Mutating a nanobody against the protein component of ribonuclease P

The target was the protein component of ribonuclease P from Bacillota, the partner of the catalytic RNA that trims precursor tRNAs. The site lay across several strands and the helices and loops beside them, and mixed aromatic, aliphatic and basic side chains with serines.

Target sequence: MKQYESLKKSGDFSLVYHQGQSKANRQLVMYIRENGLGKNRLGISVSKKIGNSVVRHRLTRVIREVYRLNKEELIQGLDIVVIARGGAKGKGYEDLKGSFFHLAGLHKIVKK

Starting nanobody, 112 residues, numbered sequentially along the chain: EVQLVESGGGLVQAGGSLRLSCVASGIGASLDYMAWYRQPPGNERDWVATIMNDRIYYADSVKGRFTVSRDNAKNTLYLQMNSLEPEDTATYYCWDLEQRIWGQGTLVTVSS

Structure prediction before any mutation:
Amino acid sequence: MKQYESLKKSGDFSLVYHQGQSKANRQLVMYIRENGLGKNRLGISVSKKIGNSVVRHRLTRVIREVYRLNKEELIQGLDIVVIARGGAKGKGYEDLKGSFFHLAGLHKIVKK
Amino acid sequence: EVQLVESGGGLVQAGGSLRLSCVASGIGASLDYMAWYRQPPGNERDWVATIMNDRIYYADSVKGRFTVSRDNAKNTLYLQMNSLEPEDTATYYCWDLEQRIWGQGTLVTVSS
């Protein structure tokens, strides 16, 4: 089972938001920032408008799984924050993988 | 589409206080992921504060003097500015991190 590195401090989230760059589609917003660590770190936040804690926890798990299984496709050295939007409600692994990698492509952070 | 309208700016003497408002409207509007920025005359926009769901972060230059709050029933984000100094003179903007849109701004002038 693949492992991944997560953003652990809320201060790290704030830095990505105000110093980073963003792209969006109907399901997700993706913020990225170079971190100088030689490795990627992921933060996931789910808008409270999407649903209760059960709904939001499920979306977090699915997005975490998308990243965990596919993270070798990404260039390294980035802090990445993903916000799940209303359009993500009810979406499964394949839809959210497509959405995630659409934004990674727009950011030009997918390996060649 | 979401729109953001700031208000509450004006002329105030150093040491004074102002409260700014940012009203979000339109389909999909929410205050879950919002920020305040300011643009001093002739300068780049600077980050002031961010609210992410239940967490609030401040730039060091405003910490202890400025307070972010929101009223979800009125879909309004607030910035309470105390102990204002001439360097706080700027046009203040709210930013929706999810929708990635700016308001039109409200001018704050702090006289010595």

No affinity was measured; all structures and outcomes here are predictions. Each mutant was made from, and compared with, the best design so far, which I call the template.

The Leu97→Gln + Arg100→Asn mutant was predicted to bind far less strongly than the starting nanobody. In CDR3, Leu97 had rested on target Tyr17 with its backbone hydrogen-bonded to Tyr31, while Arg100 had bonded to target Ser22 and leaned on Lys23. The mutant could not be placed reliably, so lost nonpolar packing is only a possible cause.

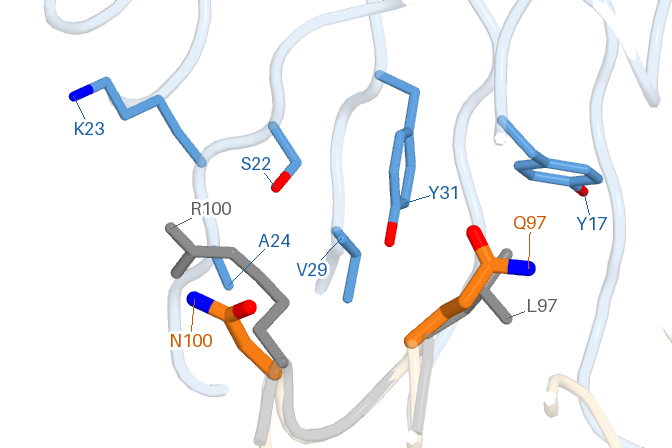
Leu97→Gln + Arg100→Asn laid onto the template's pose, with old side chains gray, new ones orange and target residues, including Tyr17, Ser22 and Tyr31, blue. The close-ups each come from a single predicted structure, whose polar contacts are dashed; the discussion ignores those that don't recur across predictions.

Within the binder, Arg55→Lys + Arg100→Phe sharply decreased predicted affinity. Arg55 in CDR2 had only grazed target Ser10, and lysine found no steady partner. Phe100 spread over target Ser22, Lys23, Ala24, Val29 and Tyr31, but the hydrogen bonding to Ser22 went, as did bonds from binder Gly28, Asp32 and Gln99. The broader packing apparently did not repay those losses.

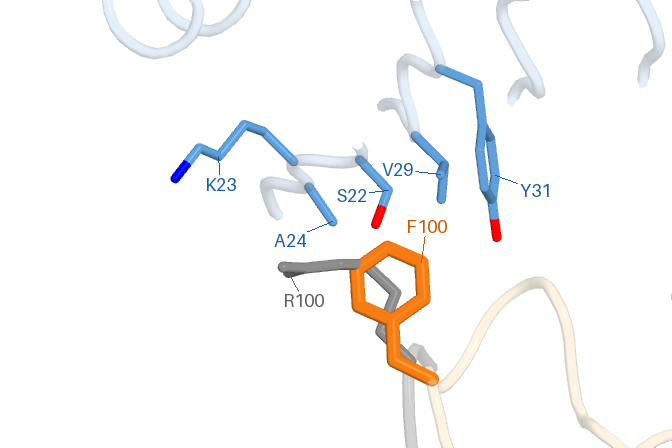
Arg100→Phe beside target Ser22, Lys23, Ala24, Val29 and Tyr31.

Modelled binding by the Ser30→Tyr + Tyr33→Met mutant trailed that of the template. In CDR1, Tyr30 lay against target Lys49, which serine had hardly reached. Met33 stayed against target Ser45 and Ser47 and added Val46, but lacked tyrosine's hydrogen bond to Ser45 and its contact with Ile83. Binder Gly28 also lost its backbone bond to Lys49, and either mutation could have been responsible.

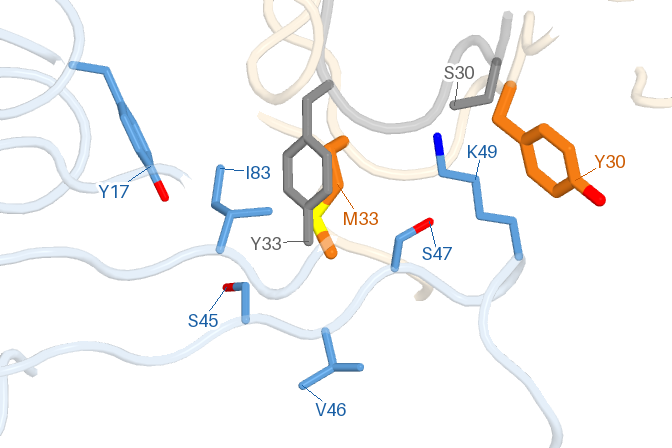
Ser30→Tyr + Tyr33→Met with target Ser45, Ser47, Lys49 and Ile83.

As for Asp32→Ile + Leu97→Trp, the pair greatly weakened computed affinity. Asp32 in CDR1 had hydrogen-bonded to target Ser47 and the backbone of Lys48 and Lys49, which an isoleucine side chain cannot do. Tryptophan may also have been too bulky beside target Tyr17, but no dependable pose emerged to show it.

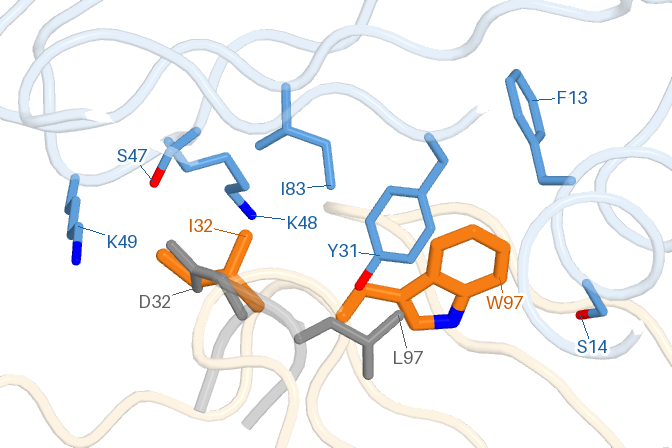
Asp32→Ile + Leu97→Trp with target Phe13, Tyr31, Ser47, Lys48 and Lys49.

When Leu97→Phe was introduced alone, predicted binding declined. The ring kept leucine's contacts and added target His18, yet binder Asp32 and Asn53 lost their bonds to the target backbone at Lys49 and Val46, respectively. I suspect the larger side chain shifted the nanobody enough to strain the polar side of the interface.

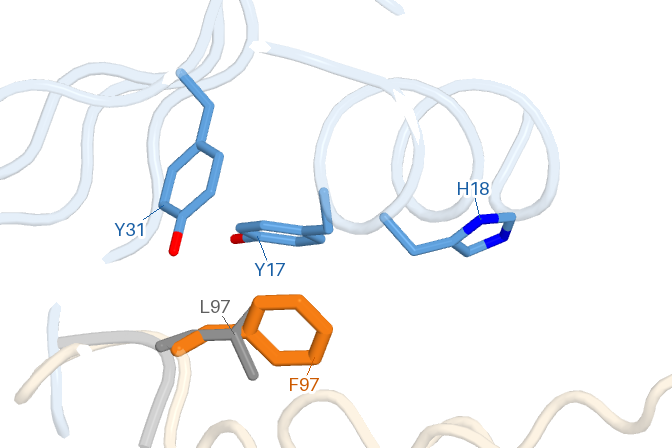
Leu97→Phe among target Tyr17, His18 and Tyr31.

Next came Gly28→Thr + Leu97→Tyr, and the result was predicted to be a much looser binder. The backbone of Gly28 in CDR1 had bonded to target Lys49. Threonine may have restricted that loop, and tyrosine again put a ring in leucine's place, but the pose was too uncertain to tell what mattered.

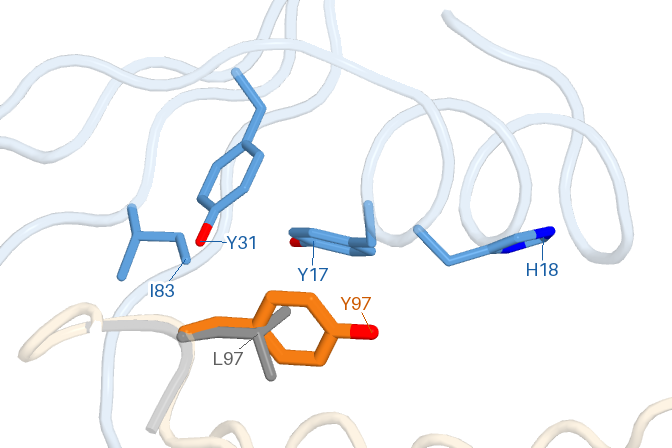
Leu97→Tyr with target Tyr17, His18, Tyr31 and Ile83.

The Met52→Ala mutant was predicted to bind more strongly, and it became the template. Methionine in CDR2 had touched target Phe13 and Tyr17, whereas alanine touched only Tyr17. A lost contact does not itself explain a gain, but a methyl group may have let the loop settle more comfortably against this helix.

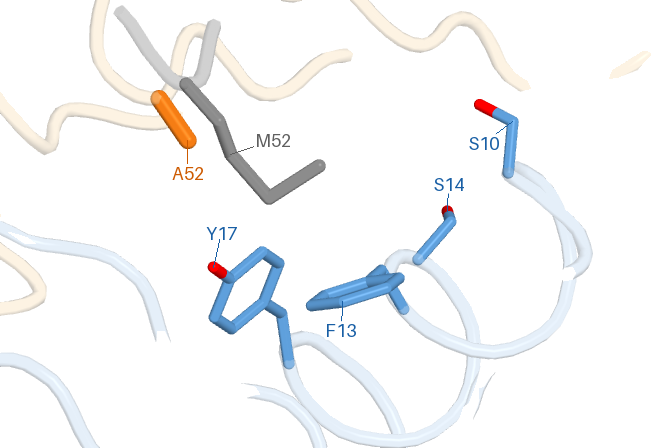
Met52→Ala facing target Ser10, Phe13, Ser14 and Tyr17.

Within this new template, Ser30→Asp left predicted affinity about the same and was not kept. A glancing contact with target Lys49 became a salt bridge, while binder Asp32 lost its bond to that lysine's backbone. The effects may have cancelled, and exposed salt bridges often contribute little.

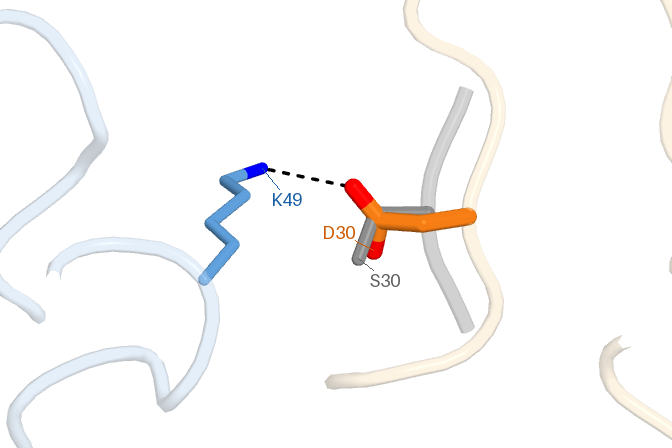
Ser30→Asp next to target Lys49.

Computed binding by the Tyr57→Phe + Leu97→Phe mutant fell far behind the template's. Tyr57 in CDR2 had lain along target Ser10, Ser14 and Tyr17, and Leu97 against Tyr17 and Tyr31. No trustworthy pose was found. Phe97 had already been unfavorable alone, so the cost of removing the hydroxyl from Tyr57 remained unclear.

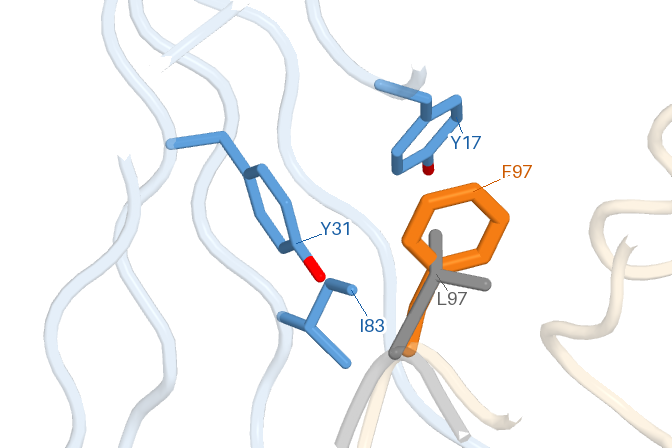
Leu97→Phe with target Tyr17, Tyr31 and Ile83.

As for Asn53→Leu, it left expected affinity roughly as it was, and the template stood. This CDR2 asparagine had hydrogen-bonded to target Ser45 and the Val46 backbone. Leucine kept only the packing against target Lys48, which suggests that those bonds brought little net benefit.

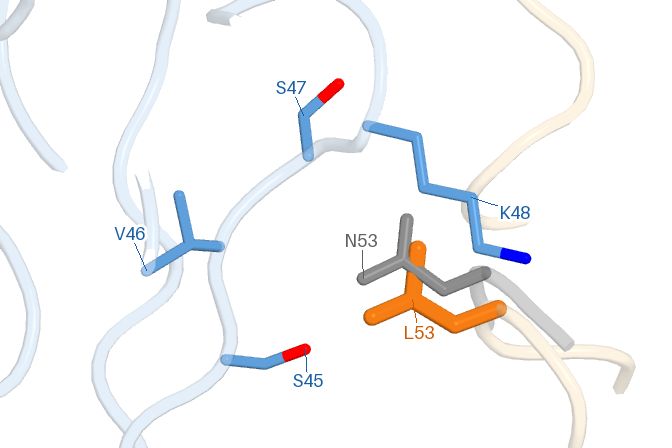
Asn53→Leu beside target Ser45, Val46, Ser47 and Lys48.

When Asp32→Arg + Asp54→Asn was introduced, modelled binding declined steeply. Asp32 had bonded to target Ser47 and the Lys49 backbone, and Asp54 in CDR2 had formed a salt bridge with target Lys48. The new contacts could not be established, but removing acids and adding a positive charge beside these lysines was plausibly unfavorable.

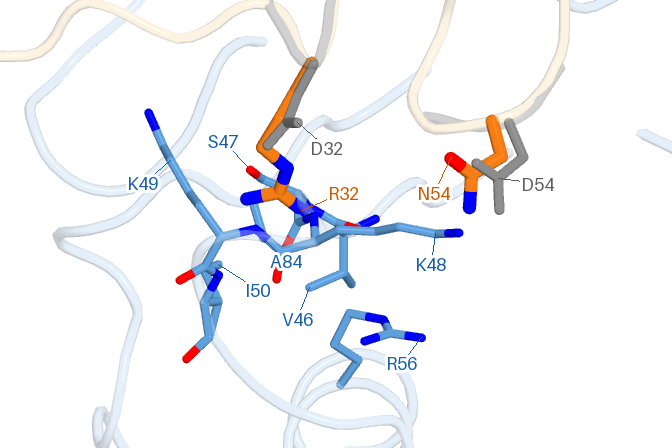
Asp32→Arg + Asp54→Asn laid onto the template's pose, near target Ser47, Lys48, Lys49 and Arg56.

The next mutant carried Tyr33→His + Asn53→Leu and was a tighter binder by prediction, so both mutations were carried forward. The smaller His33 kept the hydrogen bond to target Ser45 and the packing with Ile83 while releasing Ser47, and Leu53 lay against target Val46. Binder Glu98 exchanged its salt bridge with target Arg85 for contact with Ile83. Since Leu53 alone had been neutral, the gain likely came from histidine or from the combination.

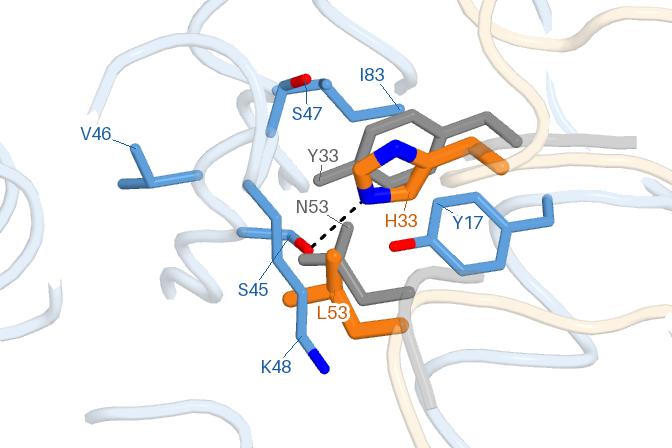
Tyr33→His + Asn53→Leu with target Ser45, Val46, Ser47, Lys48 and Ile83.

The Trp95→Leu + Leu97→Val mutant was predicted to bind less strongly. Trp95 in CDR3 had just brushed target Tyr31, and its replacement made no lasting contact. Val97 still touched Tyr31 but lost the backbone bond to it and no longer reached target Tyr17. Valine may have been too short, or the tryptophan may have supported the loop.

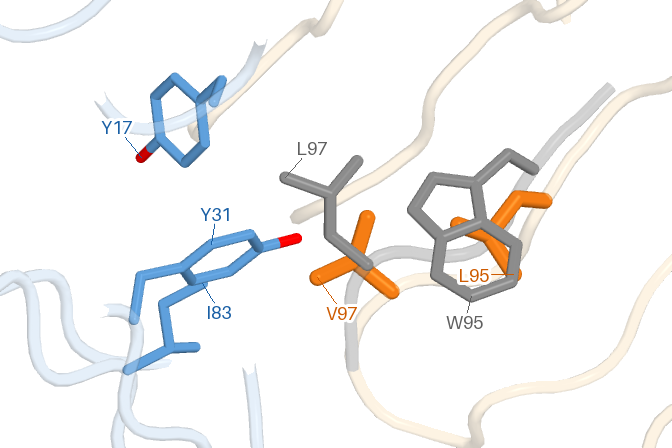
Trp95→Leu + Leu97→Val near target Tyr17, Tyr31 and Ile83.

Within the binder, Ala52→Leu + Glu98→Asp markedly decreased computed affinity. The pair returned bulk to the position facing target Tyr17 and shortened the side chain that had rested on target Ile83. Either could have hurt, and the model gave no convincing arrangement of the complex.

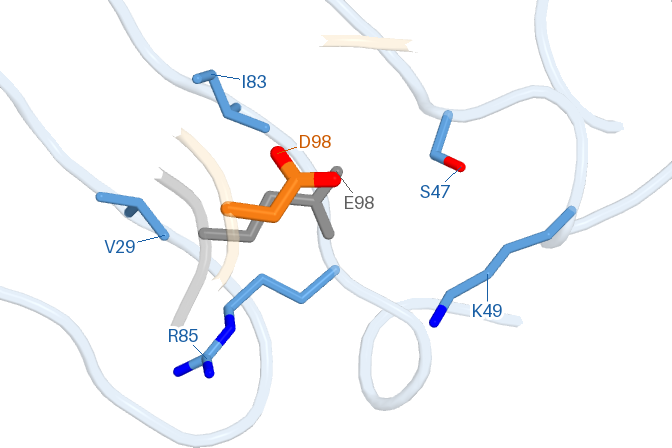
Glu98→Asp with target Val29, Lys49, Ile83 and Arg85.

Predicted binding by the Ala52→Thr mutant trailed the template's by a wide margin. Threonine still touched target Tyr17, and binder Arg55 gained contact with target Ser10, but the salt bridge from binder Asp54 to target Lys48 disappeared. Even a small branched side chain may have displaced CDR2.

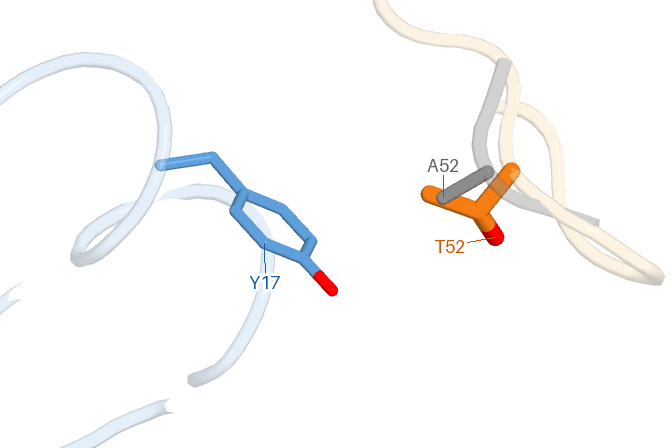
Ala52→Thr against target Tyr17.

As for Gln99→Asn + Arg100→Leu, the pair improved expected affinity and entered the template. Asn99 preserved the hydrogen bond to target Arg85, which now also bonded to the backbone of binder Glu98. Leu100 gave up hydrogen bonding to target Ser22 but extended its packing from Ser22 and Lys23 to Ala24 and Val29. A compact, uncharged side chain may suit this patch better than arginine or phenylalanine, although neither mutation was tested alone.

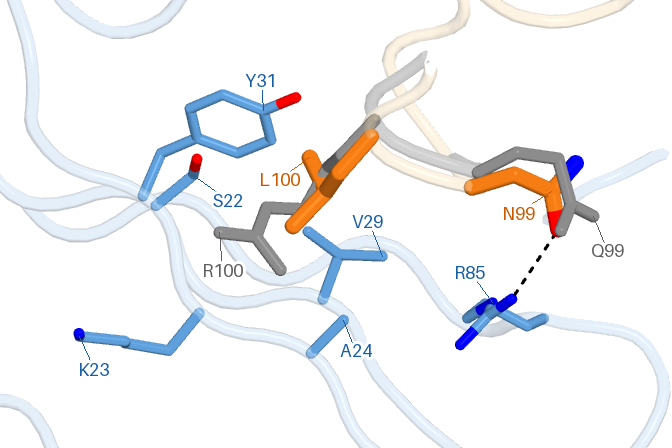
Gln99→Asn + Arg100→Leu with target Ser22, Lys23, Ala24, Val29 and Arg85.

When Thr50→Arg + Leu100→Met was introduced, predicted binding dropped heavily. Met100 covered the same residues as leucine. In CDR2, Thr50 had scarcely met target Tyr17, whereas arginine bonded to Ser10 and Ser14 and lay on Phe13 and Tyr17. However, binder Ala52, Tyr57 and Leu97 lost packing with target Tyr17, Ser14 and Tyr31, respectively. Arginine may have wedged its neighbors away, though methionine could share the blame.

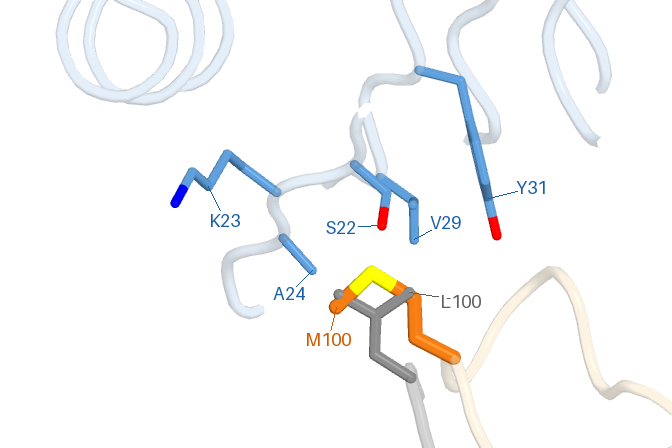
Leu100→Met beside target Ser22, Lys23, Ala24, Val29 and Tyr31.

Then came Ala52→Trp, which gave a far looser binder in the computation. The indole reached beyond target Tyr17 to Phe13, Ser45, Val81 and Ile83, while binder Tyr57 left target Ser14. These contacts hardly explain so large a loss, but crowding would fit alanine's advantage over the other residues tried here.

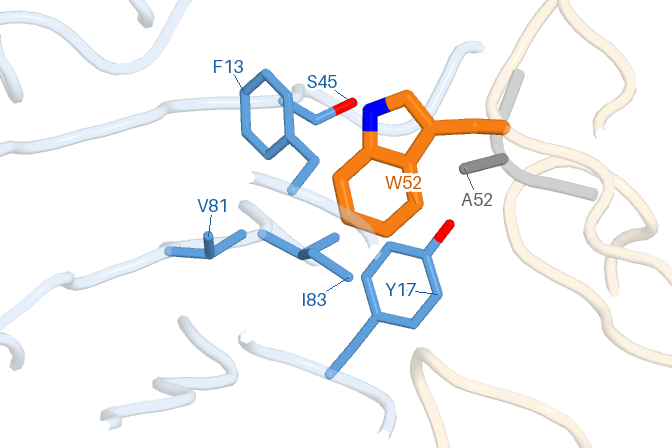
Ala52→Trp among target Phe13, Tyr17, Ser45, Val81 and Ile83.

The best design therefore carried Tyr33→His + Met52→Ala + Asn53→Leu + Gln99→Asn + Arg100→Leu. Its interface was modelled with confidence, and it was predicted to bind far better than the starting nanobody.

Final sequence: EVQLVESGGGLVQAGGSLRLSCVASGIGASLDHMAWYRQPPGNERDWVATIALDRIYYADSVKGRFTVSRDNAKNTLYLQMNSLEPEDTATYYCWDLENLIWGQGTLVTVSS

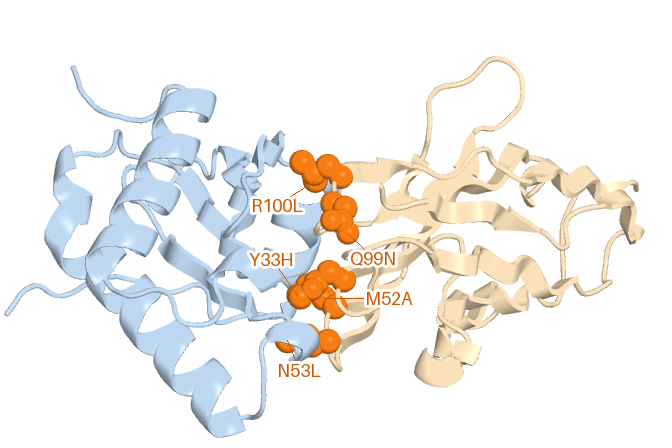
The whole final complex, with the target pale blue, the binder pale orange and the side chains that differ from the start as orange spheres.

Against the target helix bearing Tyr17, the predictions favored modest nonpolar side chains: alanine at binder position 52 and leucine at 97, with Tyr57 and framework Trp47 alongside. Near target Lys48 and Lys49, they favored keeping binder Asp32 and Asp54, although these were only changed in pairs, while an extra acid at 30 added nothing evident. Binder His33, bonding to target Ser45, did well together with Leu53. So did Asn99, bonding to target Arg85, together with Leu100 over target Ala24 and Val29. The predictions argued against anything larger than alanine at 52, aromatic rings at 97 and, less directly, positive charge facing the lysines. Added contacts often came with poorer predicted binding when existing ones were lost elsewhere.